# Reshaping a minibinder against a DUF7693 domain-containing protein

Target, possibly one domain of the full protein: MPCLNARDVCQRLRDAALGVYPLRPGASHSGAGQVQVDIEGWQLLLDFDGRHLHHCQSCRSAEGDVWQLDTRQRFGTDPVSLLSTWELAQIEKLLKEAV

Starting binder, 81 residues: GSKKLTMEEMIERLKKYGLSGEQLRKFYDTMKEHEEELKERLAQYSEELAEKIVKALREGNMELWAEAFEELIELRKKKAS

Folding the sequences together gives this model.
Amino acid sequence: MPCLNARDVCQRLRDAALGVYPLRPGASHSGAGQVQVDIEGWQLLLDFDGRHLHHCQSCRSAEGDVWQLDTRQRFGTDPVSLLSTWELAQIEKLLKEAV
Amino acid sequence: GSKKLTMEEMIERLKKYGLSGEQLRKFYDTMKEHEEELKERLAQYSEELAEKIVKALREGNMELWAEAFEELIELRKKKAS
């Protein structure tokens, strides 16, 4: 079944970094080093330690499509790695304000 | 007076997107700080809007920026629906 790819997830993060869609706390509280966020109905599980955003572990779109970081491959594309430096910094700022 | 919307009117219109006036100012400041790199990123949405936003940032015209920013949000929502 077709699923989201890393570029789809990156674009959603980019929408939030630009302020096109608000970034809000997700439906569930995550443990240390991870946060779940909502970006216009998409749920993302982010590896955020309170200061830096390291990875996007998974994403579920509003339509129910899923993407998950392949931890078995060191070279798998992480949507966070596709963000520019300023986009990453903006997301980190938004995460600090949301949590 | 002019028929142009004031900043207060733009803030009120943008509330429907879940944005406060404080958030709008923060986004404006961030975009102004990174305008050269931003132009390339915004062009992925629309080259016309990218030019309009960058022009507003260079002129320090937050009202024009907010107008262009709303157009960007609407463009993105159409593609997401």
């Amino acid at each position: 079944m077709p699923c989201l790819n890393a570029r789809d997830v990156c674009q959603r993060l980019r929408d939030a970094a630009l302020g096109v869609y608000p970034l809000r706390p997700g439906a569930s509280h995550s443990g240390a080093g991870q946060v779940q966020v909502d970006i216009e109905g998409w749920q993302l599980l982010l590896d955020f330690d309170g200061r830096h955003l390291h990875h996007c572990q998974s994403c579920r779109s509003a339509e129910g499509d899923v993407w998950q970081l392949d931890t078995r491959q060191r070279f798998g594309t992480d949507p966070v790695s596709l963000l520019s430096t300023w986009e990453l910094a903006q997301i980190e700022k938004l995460l600090k304000e949301a949590v | 007076g002019s028929k142009k919307l004031t900043m207060e009117e733009m803030i009120e219109r943008l509330k429907k997107y879940g944005l406060s006036g404080e958030q709008l100012r923060k986004f404006y400041d961030t975009m102004k700080e990174h305008e050269e790199e931003l132009k390339e990123r915004l062009a992925q949405y629309s080259e016309e809007l990218a030019e309009k936003i960058v022009k507003a940032l260079r002129e320090g015209n937050m009202e024009l920026w907010a107008e262009a920013f709303e157009e960007l949000i609407e463009l993105r929502k159409k593609k997401a629906s």

The site was a largely helical surface. Binder helices 2 and 3 met the target's Trp86, Glu87, Gln90 and Glu97, while helix 5 lay against a target loop carrying Gly19, Val20 and Tyr21. All three reached the target's Leu18.

Every structure and binding outcome here was computed, and none was measured. Each step changed the best binder so far, called the incumbent.

## Helices 2, 3 and 5 at Trp86, Glu87 and the Val20 loop

The first step combined T30S and K77R, and the predicted binding outlook was positive. On helix 2, Ser30 kept threonine's hydrogen bond to the target's Gln90 and added one to Trp86. On helix 5, Arg77 lay against the target's Tyr21 as lysine had, and also hydrogen-bonded to the Val20 backbone. Either new bond may have helped, and both changes were carried forward.

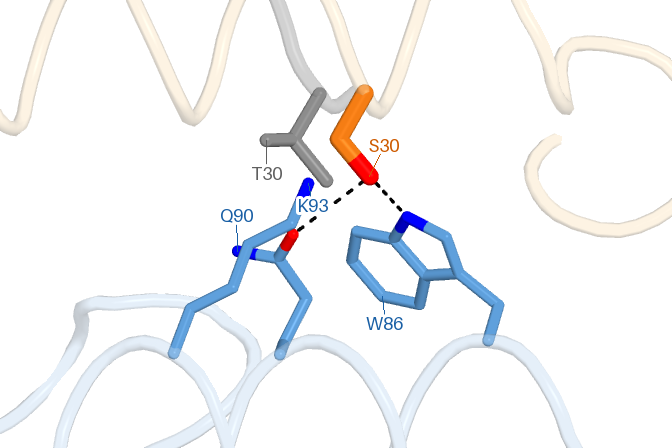
T30S beside the target's Trp86, Gln90 and Lys93, with the old side chain gray, the new one orange and target residues blue. The close-ups each come from a single predicted structure, whose polar contacts are dashed; only those that persist from model to model count as bonds in the text.

The R41E and R77K variant was compared with the incumbent, and its predicted binding was far worse. It could not be placed reliably on the target. Arg41, on helix 3, had formed a salt bridge with the target's Glu87, which glutamate might repel. Lysine also undid the recent change at 77.

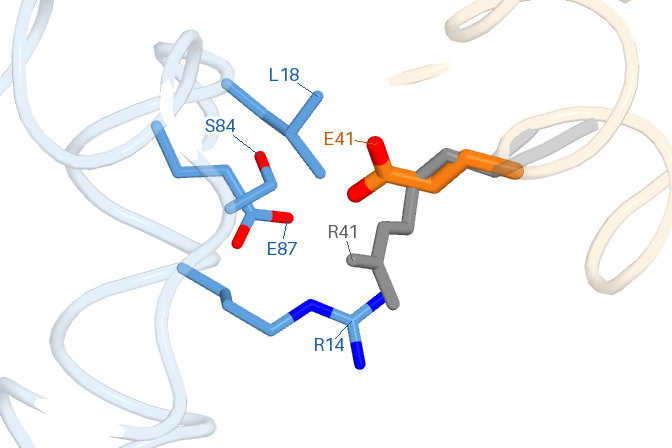
R41E laid onto the earlier design's pose, near the target's Arg14 and Glu87.

For H34K with R77Q, the computed verdict was a severely impaired binder, with no dependable bound structure. The binder's loop residue His34 had rested on the target's Trp86. Flexible lysine may replace that ring poorly, while glutamine lacks arginine's reach at 77.

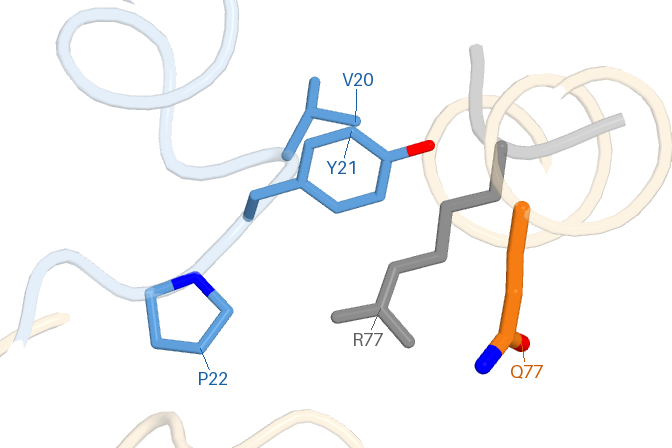
R77Q beside the target's Val20, Tyr21 and Pro22.

S30N, L42F and R77V left the binder much weaker in prediction, and its position uncertain. Leu42, on helix 3, had only grazed the target's Leu18. Valine's side chain could not reproduce Arg77's hydrogen bond, but the added bulk at 30 and 42 may also have mattered.

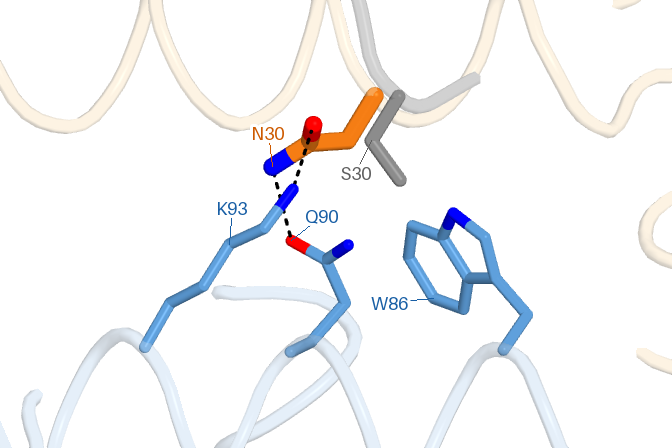
S30N beside the target's Trp86, Gln90 and Lys93.

M31D with L38W seemed to hurt predicted binding badly, yielding no trustworthy complex. Met31 on helix 2 and Leu38 on helix 3 had both pressed against the target's Trp86. Aspartate brought charge to a nonpolar contact, and tryptophan may have crowded it.

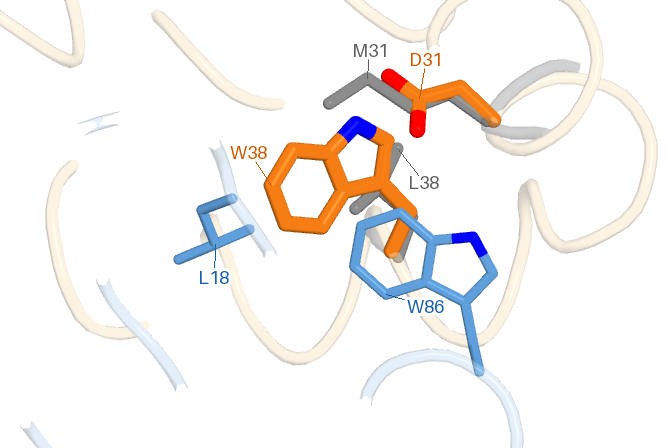
L38W and M31D laid onto the earlier design's pose, near the target's Leu18 and Trp86.

With M31V and E37I, the modelled outlook was strongly negative, and the docking was unresolved. Valine might fall short of the target's Trp86, and isoleucine could not keep the hydrogen bond from Glu37, on helix 3, to the target's Ser84. Both branch near the backbone, which helices tend to disfavor.

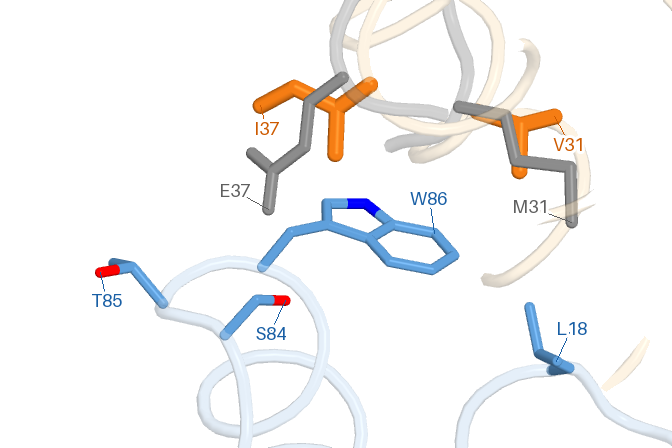
E37I and M31V near the target's Leu18, Ser84 and Trp86.

S30L with R41W was predicted to bind far worse than the incumbent, and no credible placement emerged. Larger, hydrophobic side chains replaced those making hydrogen bonds to the target's Trp86 and Gln90 and the salt bridge to Glu87, perhaps leaving those groups without partners.

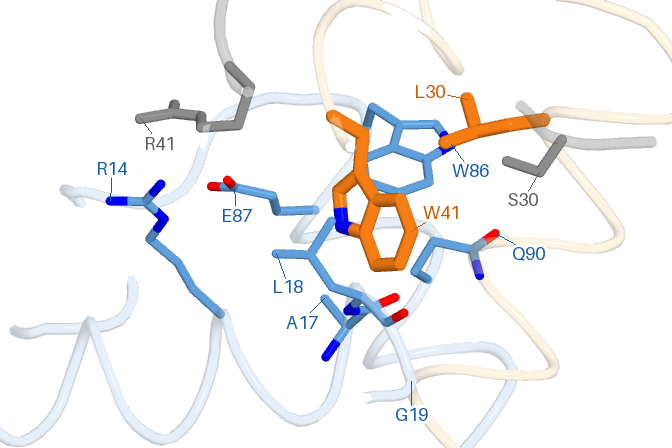
R41W and S30L laid onto the earlier design's pose, near the target's Arg14, Trp86, Glu87 and Gln90.

For R77M alone, the predicted verdict was a greatly impaired binder. Its bound arrangement was unreliable too. Methionine is long enough to lie along the target's Tyr21 but cannot donate a hydrogen bond to the Val20 backbone. This isolated change suggested that the position needed arginine's charged, polar tip as well as its length.

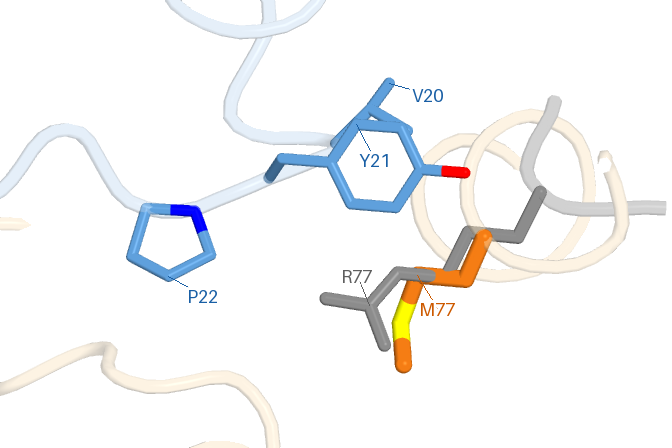
R77M laid onto the earlier design's pose, beside the target's Val20, Tyr21 and Pro22.

## The Leu18 patch and its surroundings

L72F left the binder much stronger in prediction. In the incumbent, Leu72 on helix 5 had no consistent contact with the target, whereas phenylalanine reached both the target's Leu18 and Val20. The larger ring probably filled a gap over this hydrophobic patch. As the only change, it earned the credit and joined the incumbent.

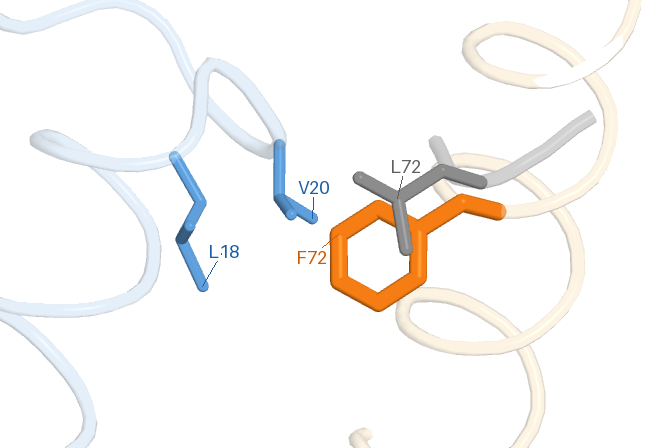
L72F beside the target's Leu18 and Val20.

L19A, S30N and R41Q together seemed to hurt predicted binding greatly. The binder's loop residue 19 traded a faint contact with the target's Gly19 for one with Pro22. Asn30 hydrogen-bonded to the target's Gln90 and Lys93 but no longer to Trp86, and Gln41 touched Glu87 without a salt bridge. The binder's Phe69 also lost the target's Leu18. New contacts elsewhere, including a backbone bond to the target's Arg24, apparently did not compensate.

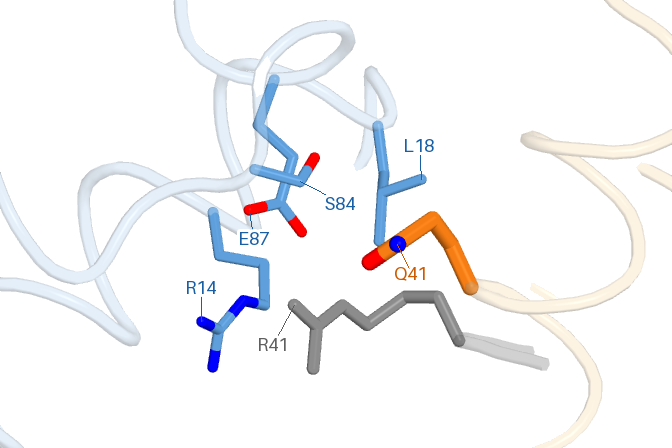
R41Q near the target's Arg14, Leu18 and Glu87.

The computed outlook for E37R, L38Q and A80D was sharply negative, with no convincing complex. The charge was reversed where Glu37 had bonded to the target's Ser84, and a polar amide replaced leucine against Trp86. Ala80, on helix 5, had only brushed the target's Tyr21. Lost hydrophobic contact was one plausible cause.

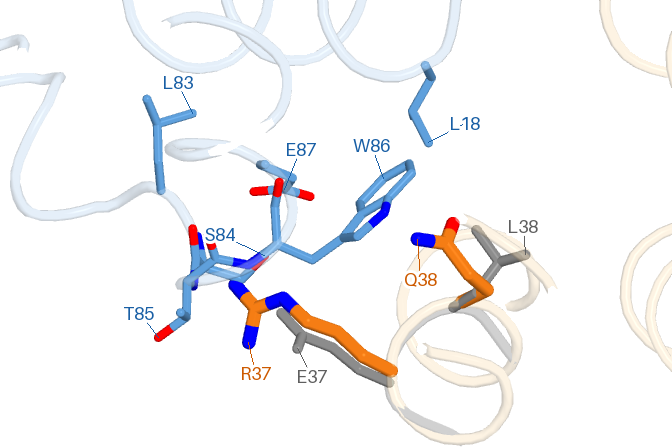
E37R and L38Q laid onto the earlier design's pose, near the target's Ser84, Trp86 and Glu87.

L57F, I73R and R77K were judged far worse for predicted binding, and the binder's position was left in doubt. Leu57, on helix 4, had made no lasting target contact. Ile73, on helix 5, had covered the target's Val20, a nonpolar partner ill suited to arginine's charge, and Arg77 was lost again.

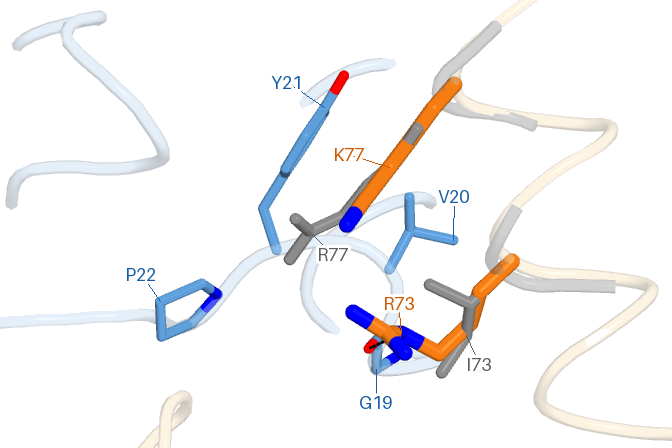
I73R and R77K beside the target's Val20 and Tyr21.

## Binder loops and the outer contacts

For G18W, H34S and Y45N, the modelled verdict was a heavily impaired binder. The binder's loop residue Gly18 had skimmed the target's Arg24; tryptophan there lay against Gly19, Tyr21 and Pro22 and hydrogen-bonded to the Gly19 backbone. Ser34 still touched the target's Trp86. On helix 3, however, Asn45 lost tyrosine's hydrogen bond to the target's Gln11 and its contact with Leu18. That loss, or strain from replacing a loop glycine, may have outweighed the gains.

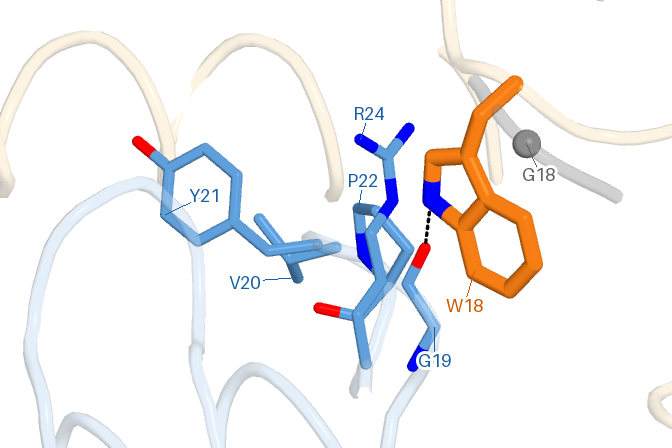
G18W beside the target's Gly19, Tyr21, Pro22 and Arg24.

Q23S with R41S left the binder far weaker in prediction. On helix 2, Ser23 lost glutamine's light touch on the target's Glu97. Ser41 exchanged the salt bridge to Glu87 for a hydrogen bond and gave up the target's Arg14 and Leu18, although the binder's Tyr45 gained contact with Gln11 and Arg14. The two changes' effects could not be separated.

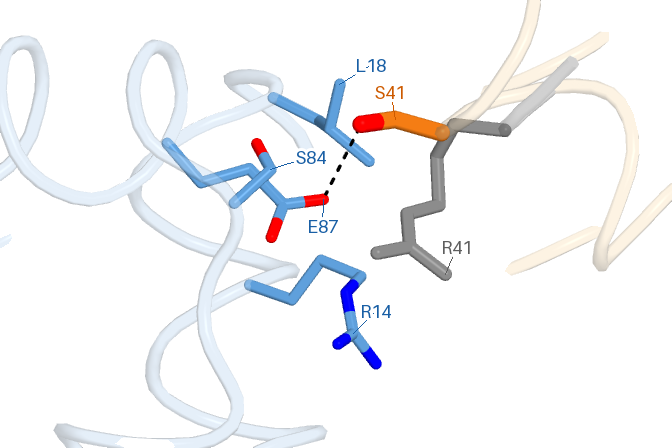
R41S near the target's Arg14, Leu18 and Glu87.

F27I alone seemed to do great harm to predicted binding. Phe27, on helix 2, had lain against the target's Gly19, while isoleucine merely grazed Gln90. Glycine leaves backbone exposed, and a flat ring probably covered it better than a short, branched chain could. Contacts gained with the target's Thr85, Trp86 and Glu87 did not rescue the variant.

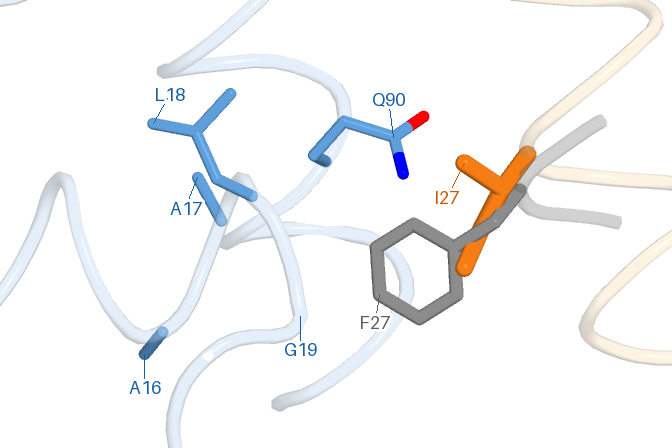
F27I near the target's Leu18, Gly19 and Gln90.

## The Glu87 and Gln90 face

L38I, R41E and R77E had a strongly negative predicted outlook and gave no reliable docking. Isoleucine reshaped a contact with the target's Trp86, Glu41 put like charge near Glu87, and Glu77 could not donate arginine's hydrogen bond to the Val20 backbone. Any of these could have contributed.

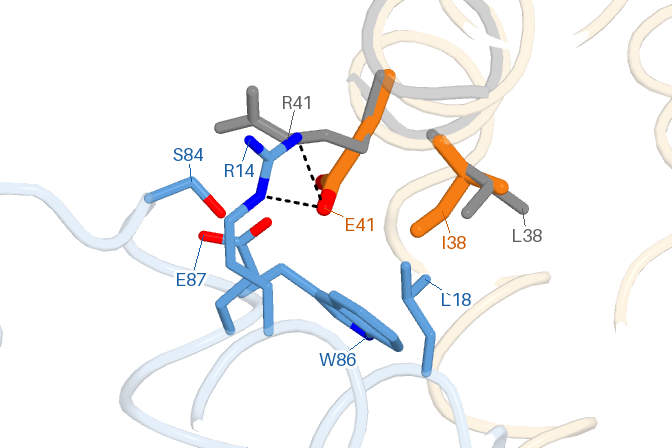
R41E and L38I near the target's Arg14, Trp86 and Glu87.

L19N, R41S and W65Y were compared with the incumbent, and predicted binding was better. The binder's Asn19 settled against the target's Pro22. Ser41 touched and hydrogen-bonded to Glu87, and removed a positive charge near the target's Arg14. Neither residue at 65, on helix 5, held a target contact. Elsewhere, the binder's Gly18 backbone bonded to the target's Arg24 and its Gln23 engaged Leu94 and Glu97, though its Phe69 lost contact with Leu18 and Gly19. R41S had fared badly alongside Q23S, so its value seemed to depend on context. All three changes were kept.

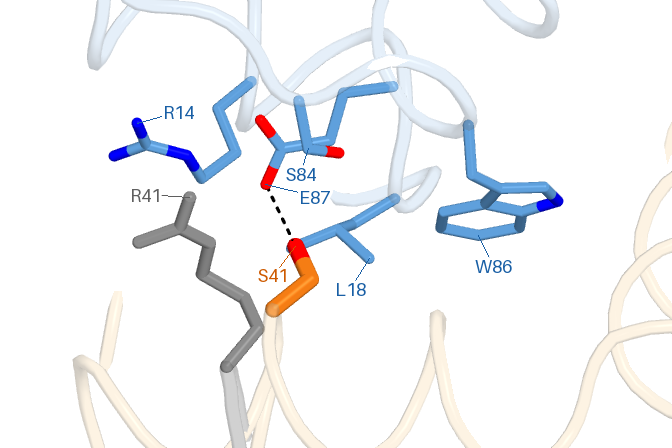
R41S near the target's Arg14, Trp86 and Glu87.

For K26Y, S30I and Y45S, the predicted verdict was an impaired binder. On helix 2, Tyr26 bonded to the target's Gln90 and touched Lys93 but gave up lysine's salt bridge to Glu97. Ile30 touched Gln90 without serine's hydrogen bonds, and Ser45 lost tyrosine's hold on the target's Arg14. These polar losses plausibly outweighed the new contacts.

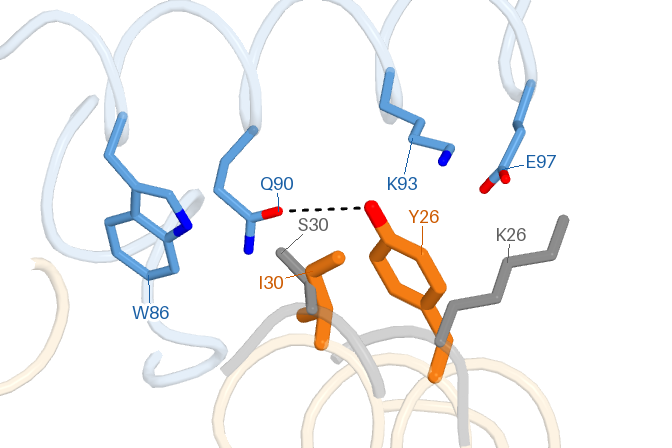
S30I and K26Y beside the target's Trp86, Gln90, Lys93 and Glu97.

## The whole interface

The best design carried L19N, T30S, R41S, W65Y, L72F and K77R. It was predicted to bind far better than the starting binder, with a confidently modelled interface.

Its sequence: GSKKLTMEEMIERLKKYGNSGEQLRKFYDSMKEHEEELKESLAQYSEELAEKIVKALREGNMELYAEAFEEFIELRRKKAS

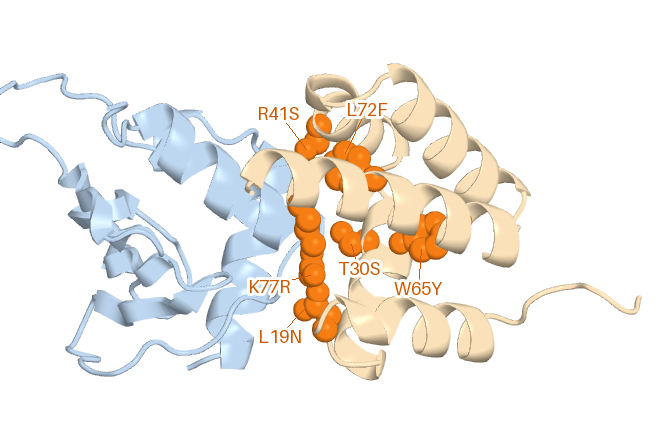
The final complex, with the target pale blue, the binder pale orange and side chains that differ from the start as orange spheres.

The predictions favored aromatic rings at binder position 72, over the target's Leu18 and Val20, and at 27, against Gly19. They also favored arginine at 77, lying along the target's Tyr21 and bonding to the Val20 backbone. Single changes supported each of these choices.

Combined changes gave weaker evidence for the rest. The favored binder kept Met31, His34 and Leu38 around the target's Trp86, nonpolar Ile73 on Val20, and a small hydroxyl at 30 bonding to Trp86 and Gln90. It also paired its Lys26 and Gln23 with the target's Glu97, and its Tyr45 with Arg14. Its Arg76 formed a salt bridge with the target's Asp15 but was never varied. At 41, arginine or, in a suitable context, serine could partner the target's Glu87.

The predictions argued against shrinking the aromatic contacts or replacing Arg77 and, more tentatively, against bulk at 30, acid at 41, and charged or polar replacements for the hydrophobic residues facing the target's Trp86 and Val20.